The starting design was a 94-residue minibinder directed at a DUF924 domain-containing protein from Pseudomonadota. It lay against a largely helical surface, using its N-terminal loop and its first and third helices. All structures and binding effects described here were computed rather than measured.

Target sequence: MAAYEDARADKMEQWKQQPESALALAILFDQFPRNMFRGSPRSFESDGLARDVAAQALDHDFDRQLSPEQRQFFYLPFMHSENLNDQKRCVDLYEKLGDEFASDFARQHHDIIERFGRFPHRNQVLGRDTTLEEAEFLKDHAGF

Starting binder: MSSSSIFFGFGLEGLTAEQLRKILDLFYEVEEVLTRVLRSDSPEVREMAREYRRLRERLENAGEEELEEIAEDIEEWIDFVLSYFGKVLMEELQ

This is the structural model for those sequences.
């Protein structure tokens, strides 16, 4: 039993050491649960792992070894974080990339976390009570 | 309301043709990276590339009235890419 888990953990650790395989893991942990578990709290269950992979990749400058389009997928785990410092990091990364379309979304996500400390559109799925201020916000921002 | 919230945490409704093209091209980059990392050579991978080219062409020729249908097909194509490679990646990591 433990040998299978050890081998899988060793393979994942090896994948974190190269730019393209680290990117694949970040996409796996950030994007796939949202695709597979839409409407469930499980959509977000791997977000911490995605951020860990992305942070390690950024520490080694892996994003600079990828195309501007590809490197955005190292930044998305931070855009999806309910932590304000992660949001500030995300805005900084996208603004340095120079893509105004993506930077605008990064700033919008940051502003939501700065204002509410969380993403109100996740409240129903996560079983969190929505405040009156959040409910008013959601009337104009159904997609966040 | 959106059937997809996979990229920026929201769906593709209301995006311009140029914005949809950017999203489509970004996920084609994902498909290419995953194909290389996982060493995939399959009918599904070849279909992904064919569908990308079809969607790209449809966007180039689209009027505004067609964009919502194309956006839905882009979301389905993205779902196909992610579902396929999610399965392959999980098998590789066993």
């Amino acid at each position: 039993m433990a040998a299978y888990e050890d081998a899988r953990a060793d393979k994942m650790e090896q994948w974190k050491q190269q730019p393209e395989s680290a990117l694949a893991l970040a996409i796996l942990f950030d994007q796939f649960p949202r695709n597979m578990f839409r409407g469930s709290p499980r959509s977000f269950e791997s977000d911490g792992l995605a951020r860990d992979v992305a942070a390690q990749a950024l520490d080694h400058d892996f994003d600079r070894q990828l195309s501007p389009e590809q490197r955005q997928f190292f930044y998305l785990p931070f855009m999806h974080s309910e932590n304000l410092n992660d949001q500030k990091r995300c805005v900084d990364l996208y603004e340095k990339l120079g893509d105004e379309f993506a930077s605008d979304f990064a700033r919008q996500h940051h502003d939501i976390i700065e204002r509410f400390g969380r993403f109100p559109h996740r409240n129903q799925v996560l079983g969190r009570d929505t405040t009156l201020e959040e409910a008013e916000f959601l009337k104009d921002h159904a997609g966040f | 309301m959106s059937s997809s919230s996979i990229f920026f945490g929201f769906g593709l409704e209301g995006l311009t043709a140029e914005q949809l093209r950017k999203i489509l091209d970004l996920f084609y980059e994902v498909e290419e990276v995953l194909t290389r990392v996982l060493r995939s050579d399959s009918p599904e991978v070849r279909e992904m590339a064919r569908e990308y080219r079809r969607l790209r062409e449809r966007l180039e020729n689209a009027g505004e009235e067609e964009l919502e249908e194309i956006a839905e097909d882009i979301e389905e194509w993205i779902d196909f890419v992610l579902s396929y490679f999610g399965k392959v990646l999980m098998e590789e990591l066993q």

The binder's loop placed F7 and F8 against a hydrophobic patch around target L76. Helix 1 ran from target F101 past F73 to W15, while helix 3 met target N35 and R38 and ended beside target K11. Below, residues belong to the binder unless assigned to the target, and each step was made from the current lead, initially the starting design.

## Step 1: V30 and L82

V30→S + L82→F replaced a valine resting on target I27 and F73 and a leucine against target Q31 and N35. With these swaps, the modelled complex seemed about as tightly bound, and the lead was unchanged. S30 kept only target F73, while F82 added target I27, possibly compensating.

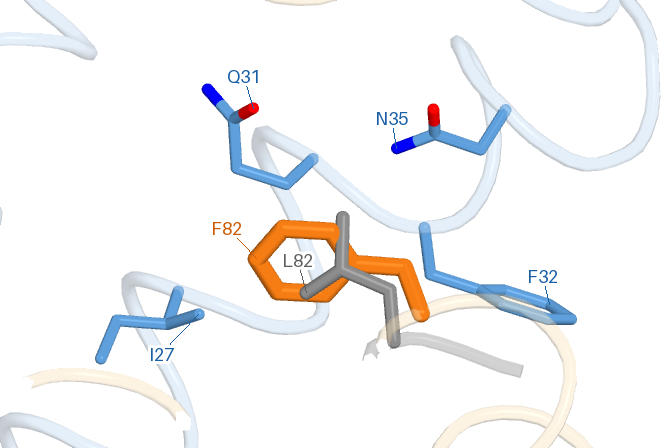
L82→F beside target I27, Q31, F32 and N35, with the old side chain gray, the new one orange and target residues blue. Only one of the repeated predictions is pictured each time, with dashes for its possible hydrogen bonds; the description keeps to bonds found in a majority of the models.

## Step 2: S4, Q19, F27 and F85

Before S4→D + Q19→A + F27→L + F85→R, S4 grazed target R38, Q19 lay on target F101, F27 met target F73, and F85 had no regular partner. This sequence was predicted to bind far more loosely. No reliable placement emerged, so the contacts could not identify a cause.

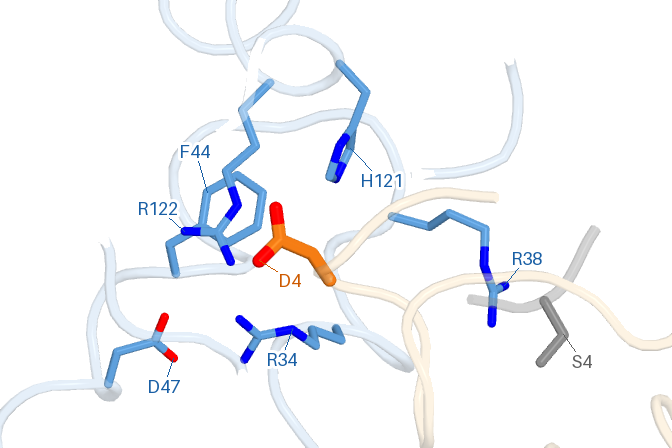
S4→D laid onto the earlier pose, near target R34, R38 and D47.

## Step 3: E29, E92 and L93

Next came E29→M + E92→K + L93→T. E29 sat near the like-charged target E69, E92 paired with target K11 and touched target W15, and L93 rested on target R8, K11 and M12. Introduced into the binder, the swaps severely compromised predicted affinity. The binding mode became uncertain. Putting lysine opposite lysine and shrinking the adjacent leucine may have released the end of helix 3.

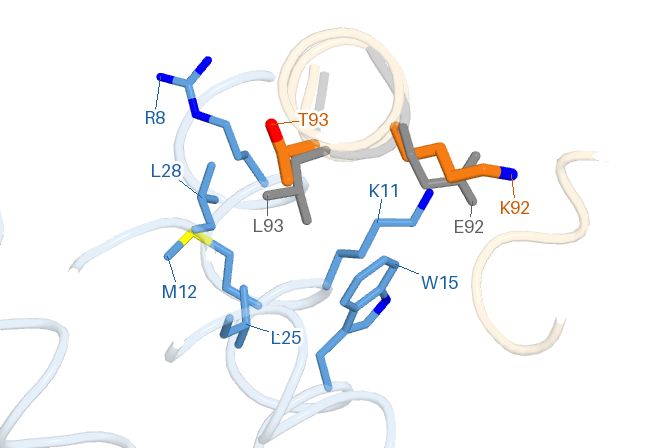
E92→K + L93→T laid onto the earlier pose, near target R8, K11, M12 and W15.

## Step 4: L89 and L93

L89→I + L93→Q altered the same helix end, where L89 contacted target W15 and L28, and L93 target R8, K11 and M12. Computed binding came out weaker than for the current lead. I89 and the unchanged E92 both lost target W15, and Q93 found no lasting partner, suggesting that hydrophobic packing had steadied this end.

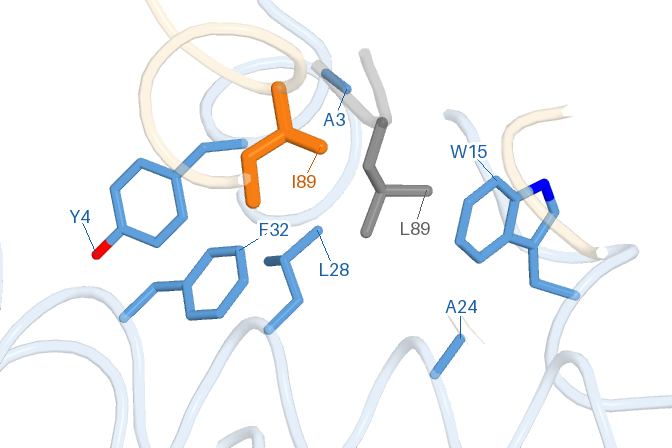
L89→I beside target W15, L28 and F32.

## Step 5: S3 and I23

S3→E + I23→Y changed a loop serine brushing target R38 and a helix 1 isoleucine lying on target F101. All told, the variant was predicted to bind much as before, and it was not kept. E3 formed salt bridges with target R34 and R122 and a hydrogen bond to target H121, but Y23 scarcely met target F101. Gain and loss may have cancelled.

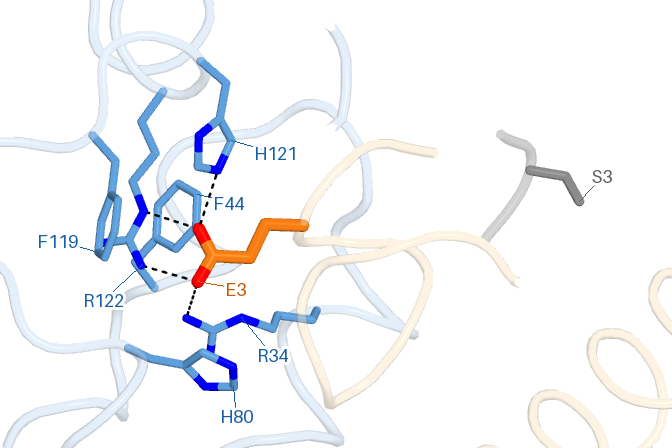
S3→E near target R34, H121 and R122, with the old binder laid onto the new pose.

## Step 6: R36 and L38

R36→S + L38→D acted on helix 1, where R36 formed a salt bridge with target E20 and L38 leaned on target W15. With this pair, the modelled complex seemed more loosely bound. S36 still touched target E20 but could not pair with its charge, and D38 had no stable contact. Either loss could have contributed.

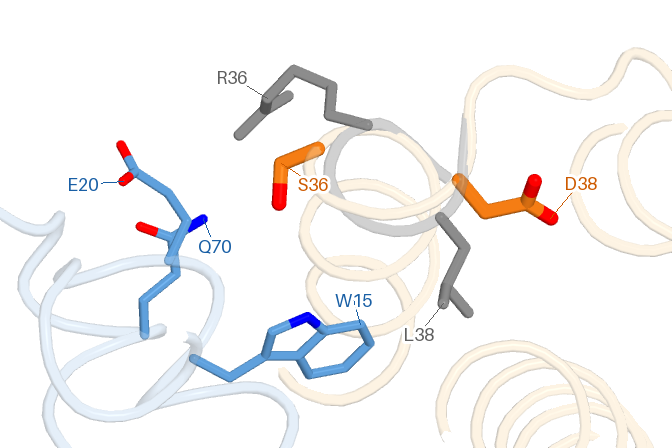
R36→S + L38→D with target W15, E20 and Q70.

## Step 7: S5, Q19, F27 and L93

Before S5→Q + Q19→W + F27→V + L93→T, S5 skimmed target R34, Q19 and F27 met target F101 and F73 respectively, and L93 lay against target R8, K11 and M12. The resulting sequence was expected to bind far more loosely. It could not be positioned with confidence. Losing L93 was a plausible contributor, as in steps 3 and 4, but was not isolated.

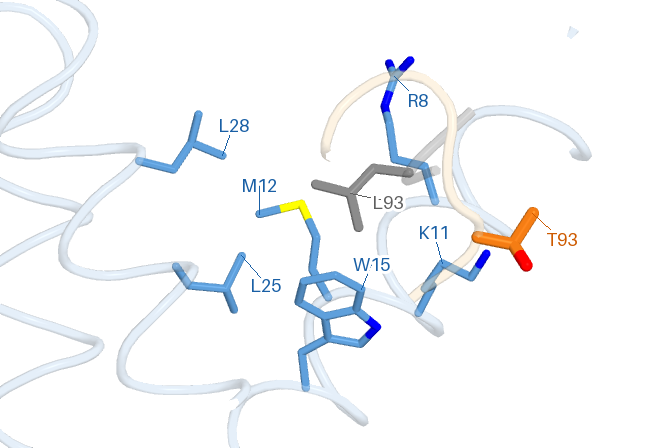
L93→T laid onto the earlier pose, near target R8, K11 and M12.

## Step 8: S4, D79, S83 and E92

S4→G + D79→F + S83→Y + E92→M replaced polar residues. D79 and S83 hydrogen-bonded to target N35, D79 and E92 paired with target R38 and K11 respectively, and S4 grazed target R38. Together, the swaps greatly reduced predicted affinity. The model gave no dependable arrangement, perhaps because bulky, uncharged side chains suited these polar partners poorly.

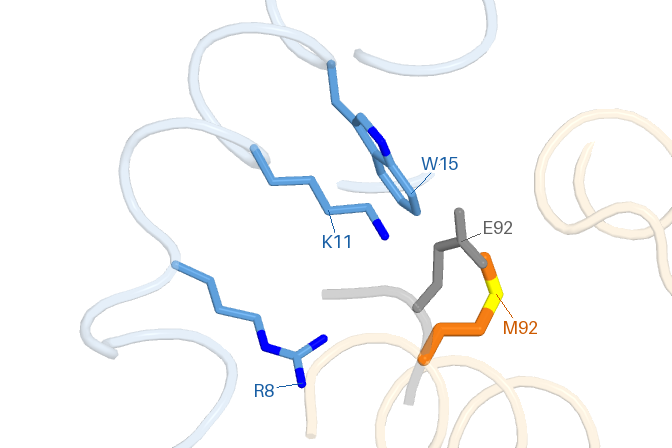
E92→M with target R8, K11 and W15.

## Step 9: K22, L26 and V37

K22→I + L26→F + V37→F spanned helix 1. K22 lightly touched target D99 and F101, L26 met target E69 and F73, and V37 nestled among target W15, E20, S21 and A24. Predicted binding came out weaker than for the current lead. I22 reached target E69, F26 moved toward target L23 and Q70, and F37 kept only target W15 and S21. F8 also lost packing, so the larger rings may have disturbed the wider fit.

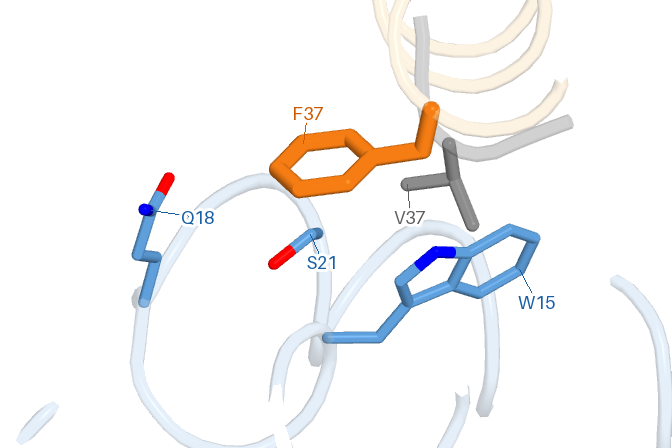
V37→F near target W15, Q18 and S21, with the old binder laid onto the new pose.

## Step 10: F7, E29 and D79

Before F7→P + E29→S + D79→N, F7 lay on target F73 and L76, E29 faced target E69, and D79 engaged target N35 and R38. All told, the variant was predicted to bind more strongly and became the current lead. P7 retained target L76 and gained a backbone hydrogen bond to target H80, S29 met target Q70, and N79 hydrogen-bonded to target R38. Proline may have fixed a useful loop shape while serine relieved charge repulsion, though neither was tested alone.

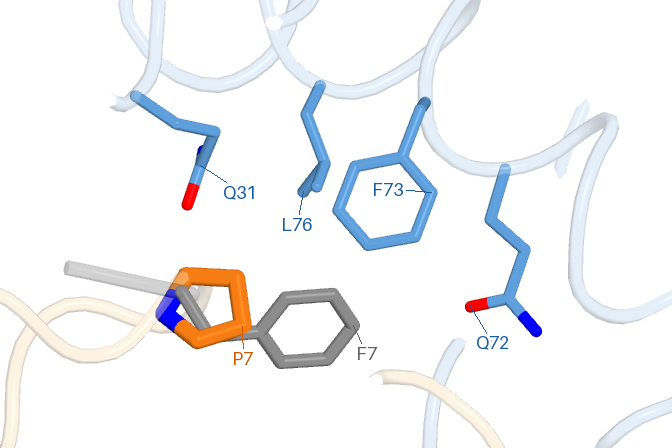
F7→P beside target Q31, Q72, F73 and L76.

## Step 11: S5, L89 and M90

S5→G + L89→D + M90→E followed. In the new lead, S5 hydrogen-bonded to target R38, L89 rested on target W15 and L28, and M90 brushed target L28 and M36. With these swaps, the modelled complex seemed much more loosely bound. The binder shifted, and none of the new residues held a contact. Carboxylates, which are costly to remove from water, probably suited this hydrophobic patch badly.

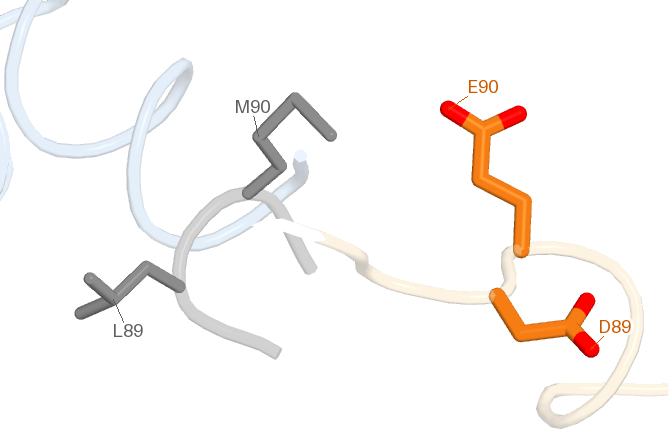
L89→D + M90→E, with the old binder laid onto the new pose and no target residue near enough to draw.

## Step 12: I23, F27, S29 and N79

I23→V + F27→E + S29→Q + N79→D changed residues touching target F101, F73, Q70 and R38, respectively. This sequence bound with roughly unchanged predicted tightness and was not adopted. V23 kept its partner and E27 lost target F73, while Q29 hydrogen-bonded to target Q70 and D79 recovered its original bonds. These polar gains may have offset the missing ring.

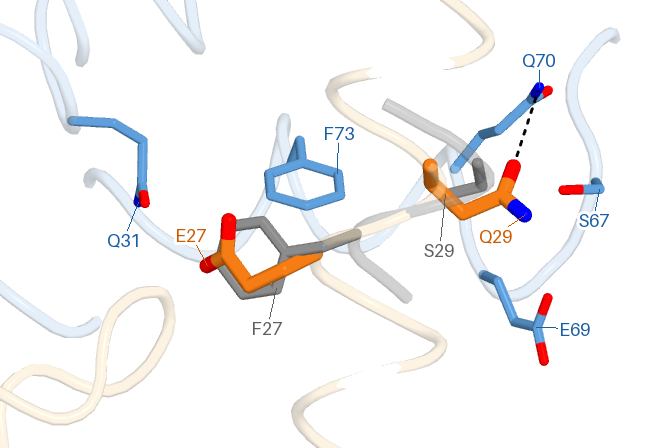
F27→E + S29→Q with target Q31, E69, Q70 and F73.

## Step 13: L26 and L34

L26→A + L34→H replaced one leucine lying against target E69, Q72 and F73 and another against target A24. Introduced together, the swaps lowered computed affinity. A26 reached only target F73, whereas H34 added target I27. Lost packing at position 26 was a likely cause, although polar histidine may also have fitted poorly.

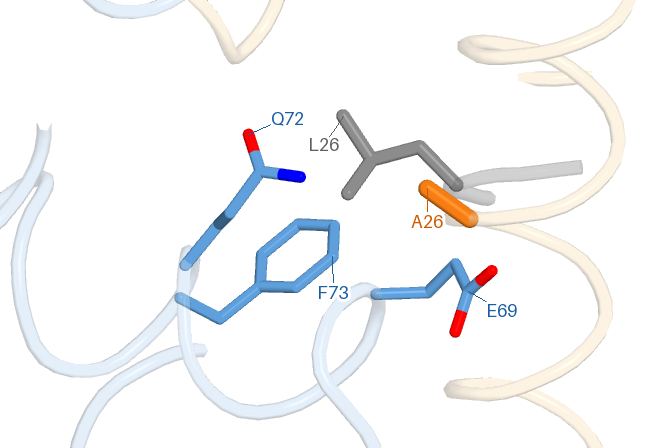
L26→A beside target E69, Q72 and F73.

## Step 14: Q19 and L89

Q19→E + L89→A changed the glutamine on target F101 and the leucine on target W15 and L28. Predicted binding came out about equal to the current lead, which stayed. E19 maintained its contact, while A89 only grazed target L28 and F32. Bulk at position 89 thus appeared dispensable, hinting that Q93 mattered more in step 4, and added charge in step 11.

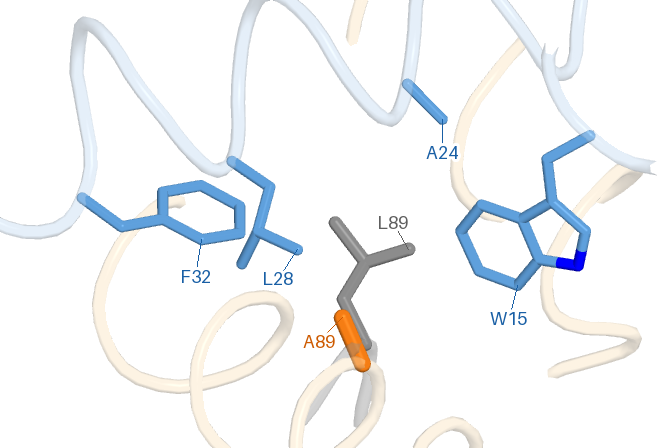
L89→A with target W15, L28 and F32.

## Step 15: L26, L38, L82 and G86

Before L26→T + L38→W + L82→M + G86→M, L26 met target E69, Q72 and F73, L38 target W15, and L82 target N35, while G86 hardly reached target F32. All told, the variant was expected to bind more weakly. W38, M82 and M86 found new hydrophobic partners, but T26 lost target Q72 and the binder moved. The added bulk may have displaced the helices.

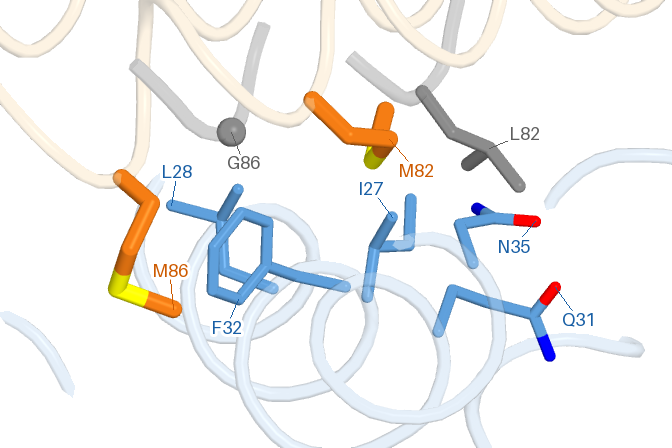
L82→M + G86→M near target I27, L28, F32 and N35.

## Step 16: V30 and E75

V30→A + E75→D shortened a valine touching target I27 and F73 and a helix 3 glutamate with no consistent partner. With this pair, the modelled complex seemed far more tightly bound, and it became the current lead. A30 kept only target F73, and D75 just brushed target R38. Nearby, F27 gained target Q31 and S29 made a backbone hydrogen bond to target Q70. Small, helix-favoring alanine may have seated helix 1 better, which serine in step 1 might not do, but the contacts only partly explained so large a gain.

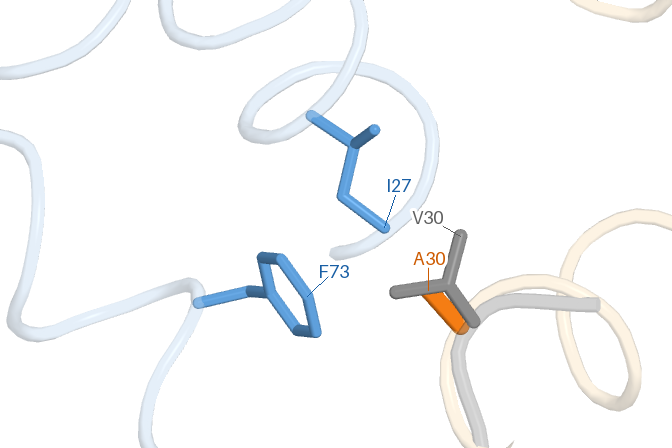
V30→A beside target I27 and F73.

## Step 17: F8, F10, Q19 and V33

Next came F8→Y + F10→A + Q19→E + V33→L. F8 sat among target L76, M79, A102 and F105, and F10 on target F105 and F144. Q19 touched target F101, and V33 target E20, L23 and Q70. This sequence was predicted to bind more tightly and took the lead. Y8 added target F101 and a hydrogen bond to target Q72, L33 added target A24, A10 kept target F105, and E19 stayed on target F101. Tyrosine's hydroxyl and leucine's longer reach were plausible contributors.

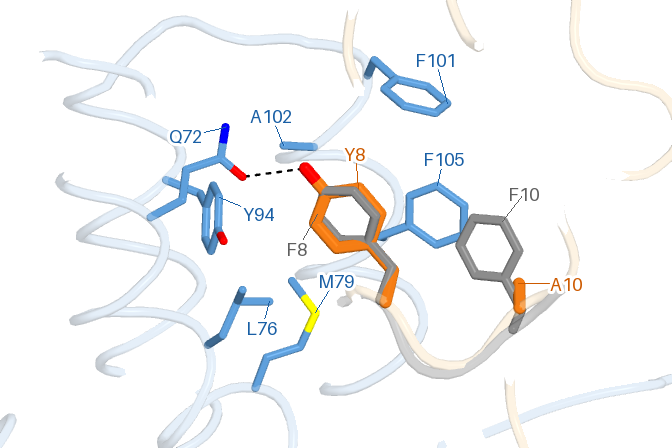
F8→Y + F10→A with target Q72, L76, F101 and F105.

## Step 18: A10, L26 and L33

A10→V + L26→V + L33→V replaced an alanine on target F105, a leucine on target E69, Q72 and F73, and another on target E20, L23, A24 and Q70. In the binder, these swaps compromised predicted affinity. V10 gained target F144, but V26 lost target Q72 and V33 lost target A24. Valine, shorter and less helix-favoring than leucine, probably filled these helical sites less well.

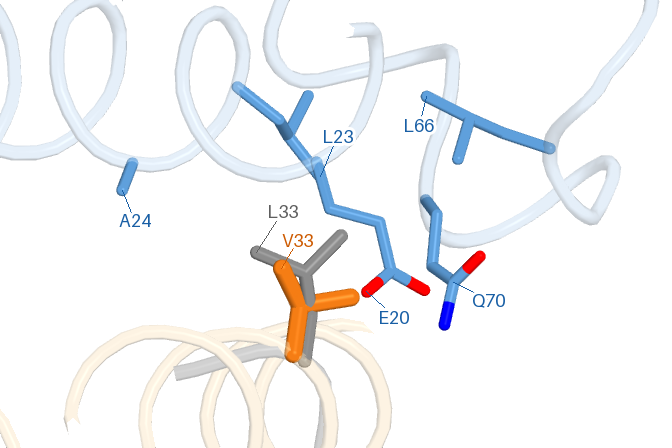
L33→V near target E20, L23, A24 and Q70.

## The final design and the target's preferences

The best design came from step 17 and was predicted to bind far more strongly than the start. It carried F7→P + F8→Y + F10→A + Q19→E + E29→S + V30→A + V33→L + E75→D + D79→N.

Final binder: MSSSSIPYGAGLEGLTAEELRKILDLFYSAEELLTRVLRSDSPEVREMAREYRRLRERLENAGEEELEEIAEDIDEWINFVLSYFGKVLMEELQ

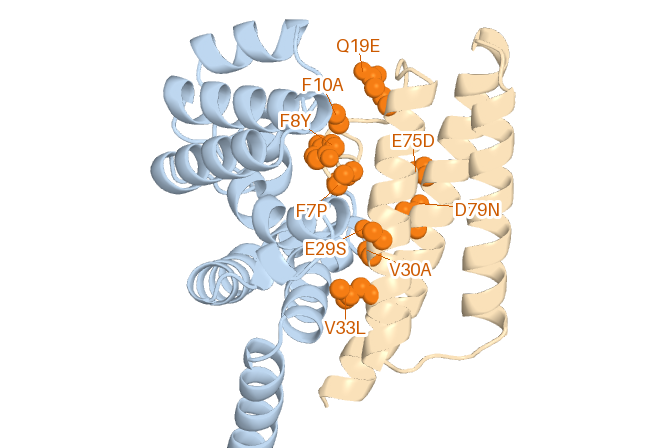
The whole final complex, with the target pale blue, the binder pale orange and side chains that differ from the start as orange spheres.

Because swaps always came in groups, preferences at single positions remained inferences. In the loop, the predictions favored proline at 7, with its backbone bonded to target H80, and an aromatic ring at 8 against target L76, M79 and F105, preferably a tyrosine that also reached target Q72. Along helix 1 they favored a neutral residue at 29, near target E69, and a small alanine at 30 flanked by leucines at 26 and 33. R36, V37 and L38 covered the region around target E20 and W15.

On helix 3, the predictions favored polar side chains at 75, 79 and 83 facing target N35 and R38, then glutamate at 92 beside target K11 and leucine at 93 against target W15 and L25. They disfavored designs with acidic residues at 38, 89 or 90, bulky replacements for the polar contacts of helix 3, or large rings at 37 or 38. Every variant that replaced L26 or L93 was predicted to bind more weakly, making these leucines the clearest ones to preserve.